The target was a nucleotidyltransferase with this sequence: MIPYAHLKVLRKLYERLKDSNVNWVVTGSLGFALQGVPVEPHDIDIQTDKEGAYEIERLFSEFVVEPVRFKESEIIRSHFGVLTIDGIKVEIMGDIQKKVEGKWEPPVDINRYKRFVQIEGMKIPVLDLEYEYQAYLKLGRIKKAEMLKKFLEQREK

The starting design was a 65-residue minibinder: QDDDSLYDEDAAEEDQEDILQDALELKAAGDLAGARKKFDLFNKAPNSSIRRRFRRRYDEAMADL

In silico complex, binder last:
Amino acid sequence: MIPYAHLKVLRKLYERLKDSNVNWVVTGSLGFALQGVPVEPHDIDIQTDKEGAYEIERLFSEFVVEPVRFKESEIIRSHFGVLTIDGIKVEIMGDIQKKVEGKWEPPVDINRYKRFVQIEGMKIPVLDLEYEYQAYLKLGRIKKAEMLKKFLEQREK
Amino acid sequence: QDDDSLYDEDAAEEDQEDILQDALELKAAGDLAGARKKFDLFNKAPNSSIRRRFRRRYDEAMADL
């Protein structure tokens, strides 16, 4: 399910972050796969707060390819940075906000939506799938949202 | 584009375009119930700025439903 290359990079992330004060969750396709969604992960996507984004940049400075900076598009903004670890892109989004009905929503409340997955001796924080479903709807990613909805319905069995 | 960055605005537009095109094709084929299901799917995205980009095609598609 989770490719070995992704597990190796995830372990590097986990080992430096587990003893830090960074409040983080794995999101996106790796977060889905960790929660049992049958998808192939590509990138590793990390959501955190602003302070966490800059601390991840510092803790992983040898891997930085895009330093953390505030990045805003039409409907999404965050303190955004990119790492590459062993050939895998890692995106970092601090205090991510979505624009809905012309207004920026507050940053994600990570602690409210954090869930945990035990894998390979690691306790990995992941973002709640129902929250992700709603987030993809807000972003207009209807195909991704419907894929998550189907999985959530099957999980309810 | 299987692993979407949240900053990939093209992916959201492609989703909306595909759904709307499917609805228009179903309407043209006379499958109005099928077309309505696709329009319901199109409308699940609450972000009006995304829907605004397809507003003219959407209004035309809904005209006879």

All structures and binding outcomes described here were predicted by a model; none was measured experimentally.

## Round 1: positions 5 and 12

The starting design, as the first reference, received Ser5→Tyr + Ala12→Lys. Ser5, in the N-terminal loop, had hydrogen-bonded to target Glu91 and Arg141, while Ala12, in helix 1, lay against target Gly140 and Arg141.

The variant was predicted to bind worse. It could not be placed reliably; a bulky ring at a small polar site, or a lysine beside arginine, may have interfered.

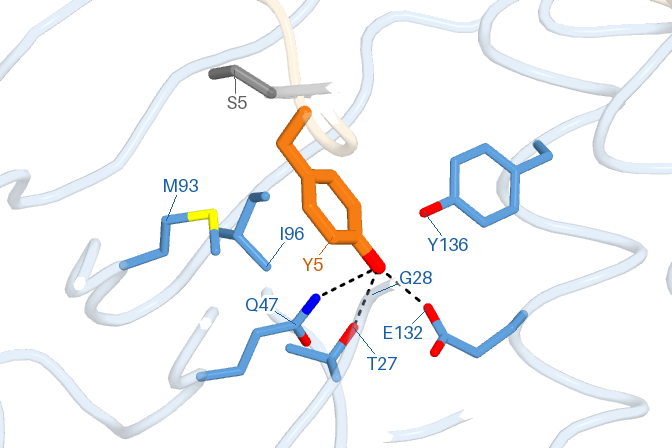
Ser5→Tyr with target Gln47, Met93 and Tyr136; the old side chain is gray, the new one orange and target residues blue. Each close-up shows one of several predicted models, with close polar atoms joined by dashes; some don't hold up in repeat predictions, and the text doesn't count them.

## Round 2: positions 7 and 50

Tyr7→Val + Ile50→Ser altered two loops. Tyr7 had nestled among target Lys71, Ile76, Phe80 and Met93, hydrogen-bonding to Ser78 and the Lys71 backbone. Ile50 only grazed target Ile75 and Leu139.

Predicted binding was far worse, and no dependable arrangement emerged. Valine has neither tyrosine's reach nor its hydroxyl, making position 7 the likelier cause.

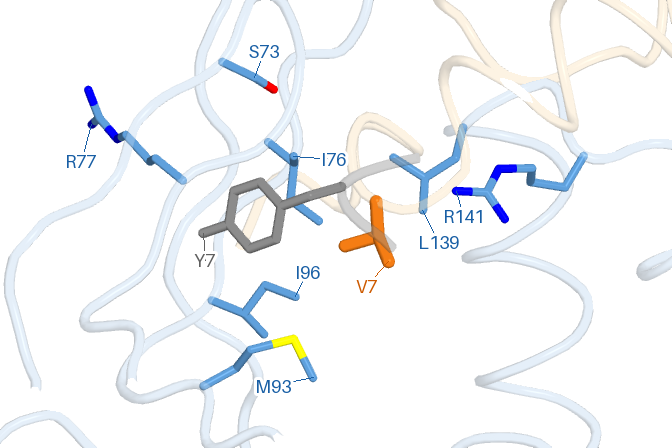
Tyr7→Val, overlaid on the reference pose, with target Ser73, Ile76 and Met93.

## Round 3: positions 6 and 7

Leu6→Gln + Tyr7→Ile replaced the same tyrosine and its loop neighbour, which had rested on target Ile76, Met93, Tyr136 and Leu139.

By the model, this design was far less likely to bind. Its placement was uncertain, but polar glutamine probably suited the hydrophobic patch poorly, and isoleucine could not supply an aromatic ring.

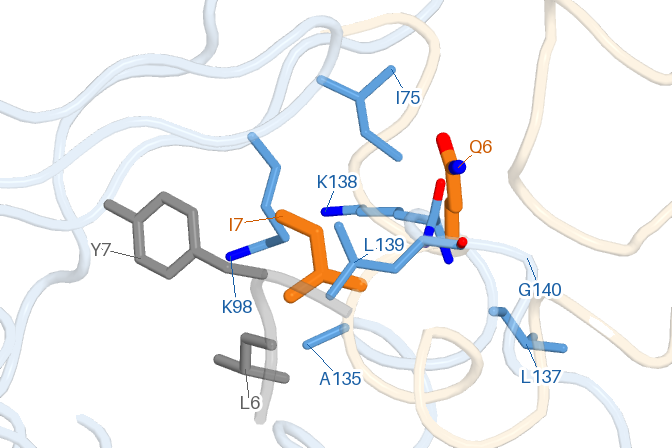
Leu6→Gln + Tyr7→Ile, overlaid on the reference pose, with target Ile75, Leu137 and Leu139.

## Round 4: positions 3 and 15

Next came Asp3→Ser + Asp15→Glu. Loop residue Asp3 had sat near the similarly charged target Asp43. Asp15, in helix 1, touched target Arg141 and Lys143 and hydrogen-bonded to the backbone of Ile142 and Lys143.

The pair was predicted to be advantageous and entered the reference. Glu15 added a salt bridge to target Arg141 and a hydrogen bond to the Lys144 backbone, while the backbone of Ser3 bonded to that same arginine. Longer reach and relief of repulsion may both have helped.

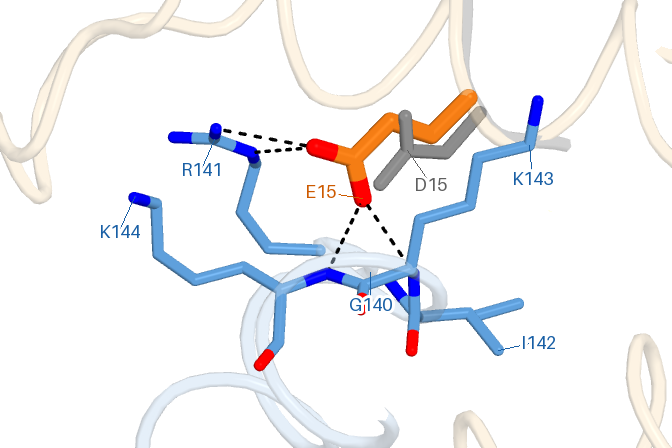
Asp15→Glu with target residues Gly140 to Lys144.

## Round 5: positions 18 and 41

Asp18→Glu + Leu41→Phe changed both helices. Asp18 had formed a salt bridge with target Lys143, and Leu41, in helix 2, leaned on target Ile142 and Glu146.

The result was predicted to bind far worse. Glu18 touched the lysine without a salt bridge, Phe41 met only the isoleucine, and binder Asp2 lost its bridges to target Arg141 and Lys144. Weaker charge pairing was a plausible cause.

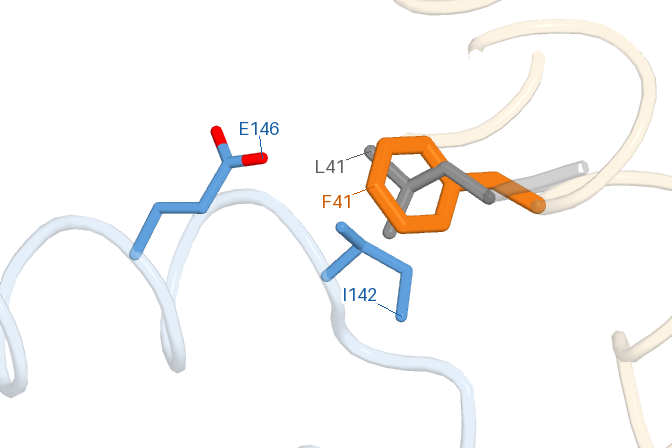
Leu41→Phe with target Ile142 and Glu146, the old binder overlaid on the new pose.

## Round 6: positions 11, 41 and 47

Ala11→Tyr + Leu41→Phe + Asn47→Lys repeated the helix 2 edit in different company. Ala11, in helix 1, had touched target Arg141, and loop residue Asn47 hydrogen-bonded to the target backbone at Lys99 and Lys138.

This design was predicted to bind better and became the reference. Tyr11 lay on target Arg141, Phe41 on target Glu146 and Lys149, and the Lys47 backbone bonded to target Glu101. Aromatic rings pair well with long cationic side chains, which may have helped, although no edit could be credited alone.

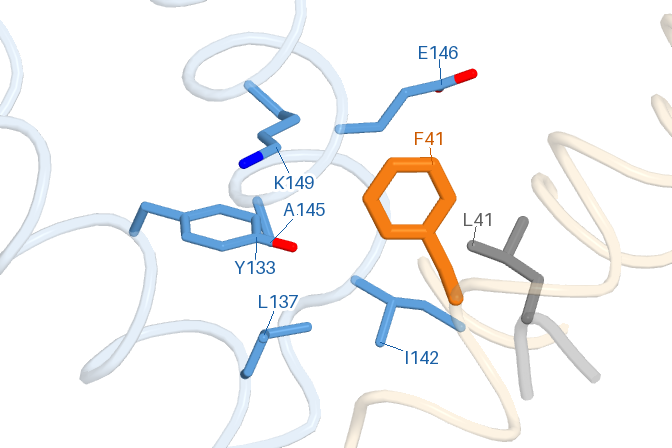
Leu41→Phe with target Ile142, Glu146 and Lys149.

## Round 7: positions 2 and 47

Asp2→Pro + Lys47→Asn combined an N-terminal edit with a reversion. Asp2 now only brushed target Asp43, while Lys47 made its backbone bond to target Glu101.

The combination was predicted to be severely damaging and gave no trustworthy pose. The loop around position 47 may have been disturbed, but the contacts did not explain so large a loss.

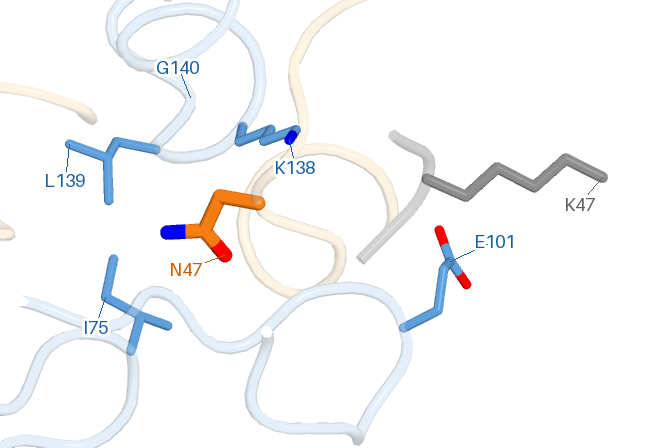
Lys47→Asn, overlaid on the reference pose, with target Glu101 and Lys138.

## Round 8: positions 2 and 46

In Asp2→Pro + Pro46→Tyr, the same N-terminal edit accompanied replacement of a loop proline that had sat against target Val100 and Lys138.

The model made binding far less likely and left the binder's position unresolved. Proline restricts the backbone, so its removal perhaps loosened the turn after helix 2.

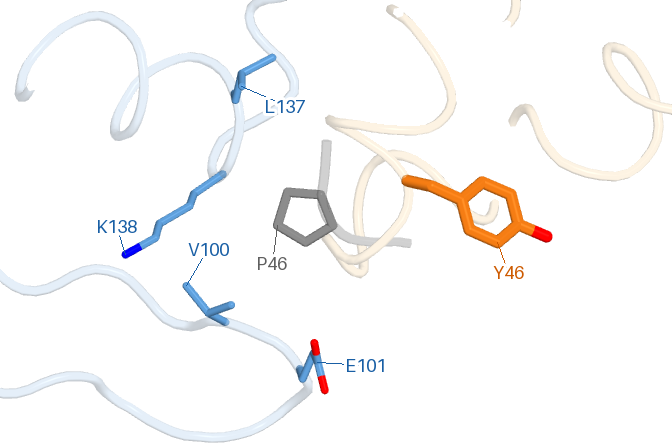
Pro46→Tyr with target Val100 and Lys138.

## Round 9: positions 11 and 45

Tyr11→Glu + Ala45→Pro replaced the ring lying on target Arg141 and a loop alanine touching target Leu137.

Much worse binding was predicted. Glu11 still touched the arginine but formed no salt bridge, Pro45 added contact with target Ile142, and binder Asp4 lost its bridge to target Arg141. Either the missing ring or a constrained loop could have been responsible.

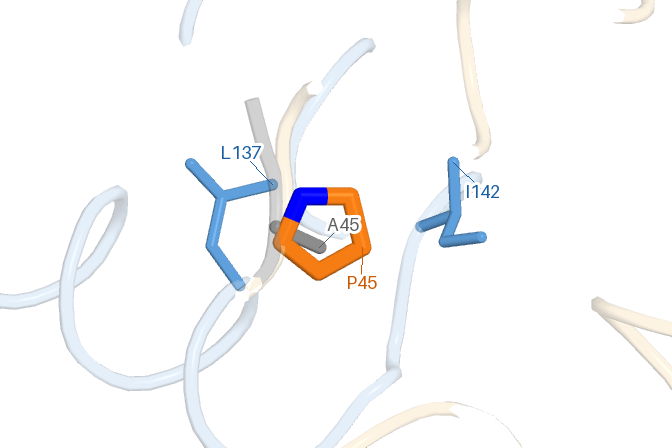
Ala45→Pro with target Leu137 and Ile142.

## Round 10: positions 7 and 45

Tyr7→Glu + Ala45→Tyr revisited the alanine beside target Leu137 and the tyrosine held among target Lys71, Ser73, Ile76, Ser78 and Phe80.

The edits were predicted to be highly damaging. The binder shifted, Glu7 lay near target Glu91, and Leu6 left target Met93 and Tyr136. Lost aromatic packing and repulsion between the acids probably outweighed a new hydrogen bond from Tyr45 to target Glu146.

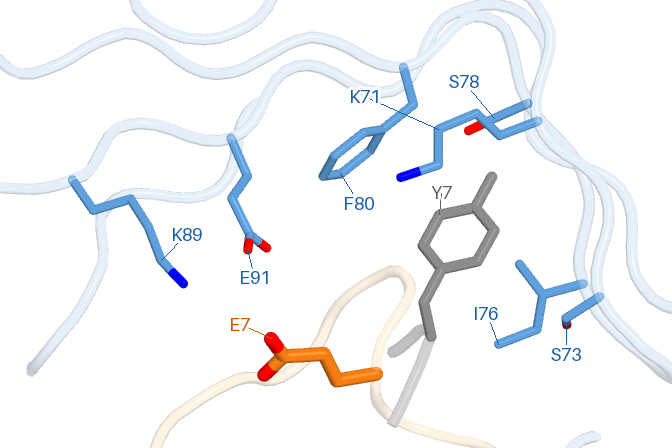
Tyr7→Glu with target Lys71, Phe80 and Glu91.

## Round 11: positions 2 and 22

Asp2→Pro + Asp22→Glu changed the lightly engaged residue near target Asp43 and a helix 1 aspartate salt-bridged to target Lys143.

By the model, the variant was more likely to bind, and it became the reference. Pro2 merely skimmed target His42. Glu22 kept the bridge and also packed along the lysine, perhaps compensating for its proximity to target Glu146. Pro2 was acceptable here, which turned suspicion toward its partner edits in rounds 7 and 8.

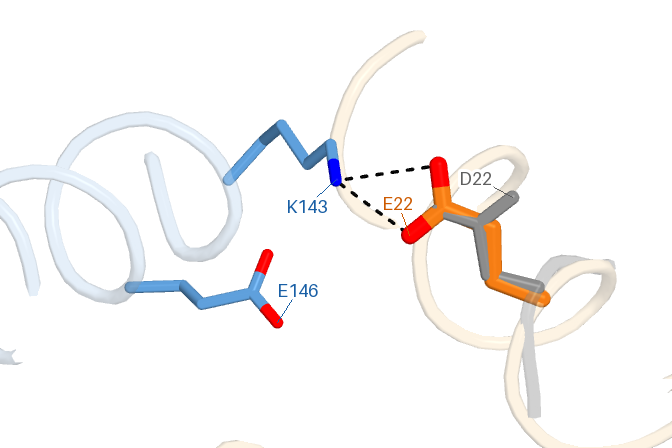
Asp22→Glu with target Lys143 and Glu146.

## Round 12: positions 15, 16 and 37

The edits were Glu15→Ala + Gln16→Arg + Lys37→Leu. In helix 1, Glu15 had engaged target Arg141 through Lys144, and Gln16 touched target Ile142 and bonded to the Gly140 backbone. Lys37, in helix 2, scarcely reached target Glu153.

The design was predicted to bind far worse. Ala15 retained only contact with target Lys143, Arg16 kept its bond but approached target Arg141, and Leu37 had no lasting partner. Removing an acid and adding a base probably clashed with this positive surface.

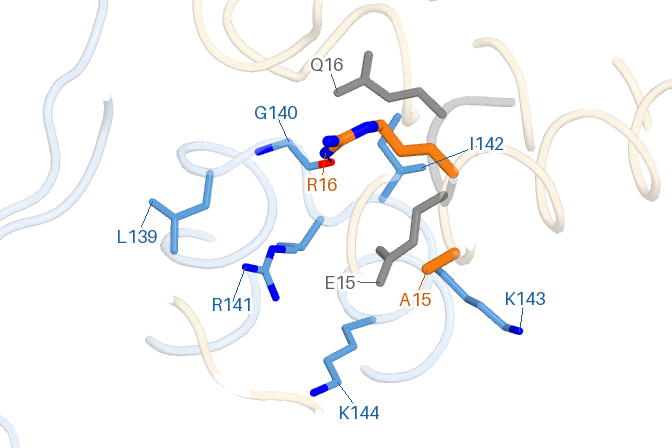
Glu15→Ala + Gln16→Arg with target residues Leu139 to Lys144.

## Round 13: positions 12 and 38

Ala12→Leu + Lys38→Leu put a leucine in each helix. Ala12 had lightly touched target Leu139 to Arg141. Lys38 formed a salt bridge with target Glu146, close to target Lys143 and Lys150.

Binding became far less likely, by the model. Leu12 pressed on target Gly140 and Arg141, while Glu15 lost its bonds to the target backbone at Lys143 and Lys144. Leu38 touched the target glutamate without pairing charges. That loss, or bulk displacing helix 1, may have mattered.

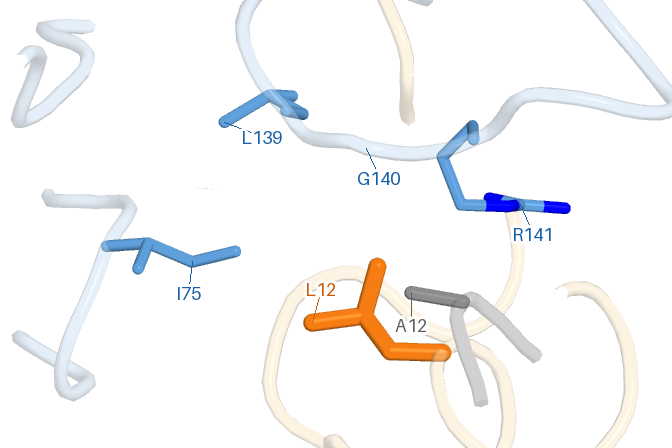
Ala12→Leu with target Leu139, Gly140 and Arg141.

## Round 14: positions 9 and 38

Glu9→Asn + Lys38→His again replaced the partner of target Glu146. Glu9, early in helix 1, had hydrogen-bonded to the backbone of target Glu74 despite their like charges.

This pair was predicted to be strongly damaging. Asn9 only grazed target Ile75, and His38 made a hydrogen bond in place of the salt bridge. Both replacements of Lys38 had thus lost that bridge, suggesting its value, though neither was tested alone.

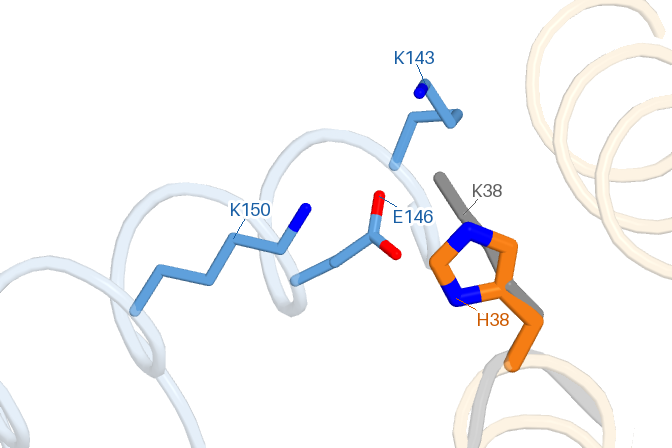
Lys38→His with target Lys143, Glu146 and Lys150.

## Round 15: positions 48 and 49

Ser48→Asp + Ser49→Asn altered adjacent loop serines, hydrogen-bonded respectively to target Glu101 and the target Lys138 backbone.

The edits were predicted to be tolerated, leaving binding about the same, and were not carried forward. Asp48 and Lys47 made no bonds to target Glu101, but Asn49 added contact with target Ile75 and a bond to the Lys99 backbone. Gains and losses apparently balanced.

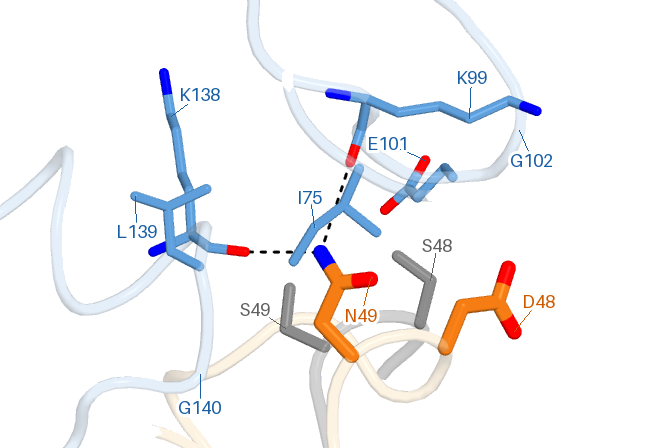
Ser48→Asp + Ser49→Asn with target Ile75, Lys99, Glu101 and Lys138.

## Round 16: positions 16 and 48

Gln16→Thr + Ser48→Pro replaced the glutamine reaching target Gly140 and Ile142 and the serine bonded to target Glu101.

The variant was predicted to bind much worse. In a shifted pose, Thr16 had no persistent contact and Pro48 met target Glu74 instead. Threonine was perhaps too short, and proline, lacking an amide hydrogen, may have redirected the loop.

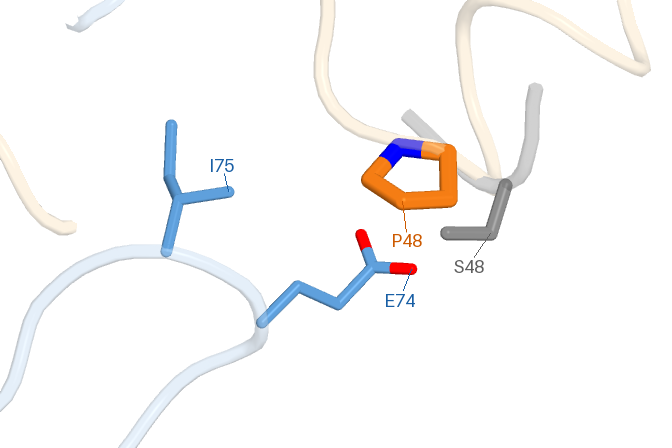
Ser48→Pro with target Glu74 and Ile75, the old binder overlaid on the new pose.

## Round 17: positions 6 and 19

Leu6→Asp + Ile19→Ala replaced two hydrophobic side chains. Leu6 had rested on target Met93 and Tyr136, and Ile19, in helix 1, on target Ile142, Lys143 and Glu146.

The model judged binding less likely. The binder moved, Asp6 found no stable partner, and Ala19 no longer reached target Glu146. As in round 3, a polar residue at position 6 seemed ill suited to the hydrophobic patch.

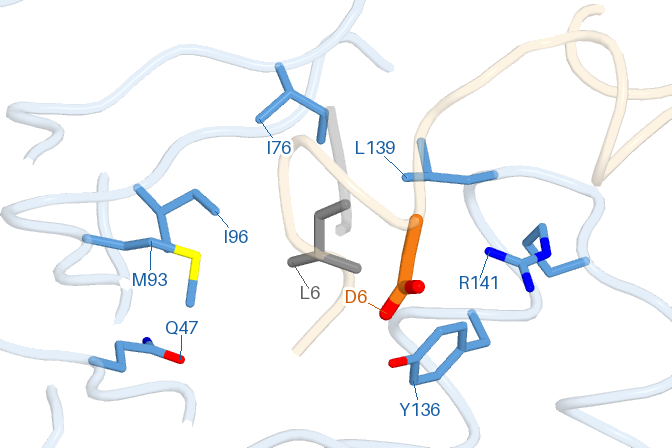
Leu6→Asp with target Ile76, Met93 and Tyr136.

## What the predictions favored

The best design was the reference from round 11, predicted to bind far better than the start, with a confidently modelled interface. It carried Asp2→Pro + Asp3→Ser + Ala11→Tyr + Asp15→Glu + Asp22→Glu + Leu41→Phe + Asn47→Lys.

Its sequence was: QPSDSLYDEDYAEEEQEDILQEALELKAAGDLAGARKKFDFFNKAPKSSIRRRFRRRYDEAMADL

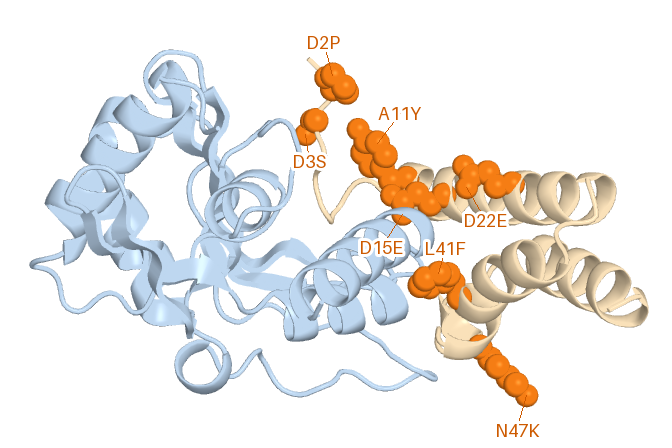
The final complex, with the target pale blue, the binder pale orange and side chains that differ from the start as orange spheres.

Because edits always came in groups, preferences at single positions remained inferences. In the N-terminal loop, the predictions favored hydrophobic Leu6 against target Met93 and Tyr136, and Tyr7, able both to pack and to hydrogen-bond, beside target Ile76, Ser78 and Phe80.

Facing the target's basic stretch from Arg141 to Lys144, they favored acids at binder positions 4, 15 and 22, with the reach of glutamate at the latter two. An aromatic residue at 11, a small one at 12, glutamine at 16 and a hydrophobic one at 19 completed that face. In helix 2, Lys38 supplied a countercharge for target Glu146, and Phe41 covered target Ile142 and Lys149, although it appeared in both a better and a worse variant. The following loop fared best with Ala45, Pro46 and Lys47, and accepted polar replacements at 48 and 49.

The predictions argued against polar residues at binder position 6, loss of the ring at 7, bulk at 12, added positive charge near target Arg141, removal of the charges at 15 or 38, and new prolines at 45 or 48.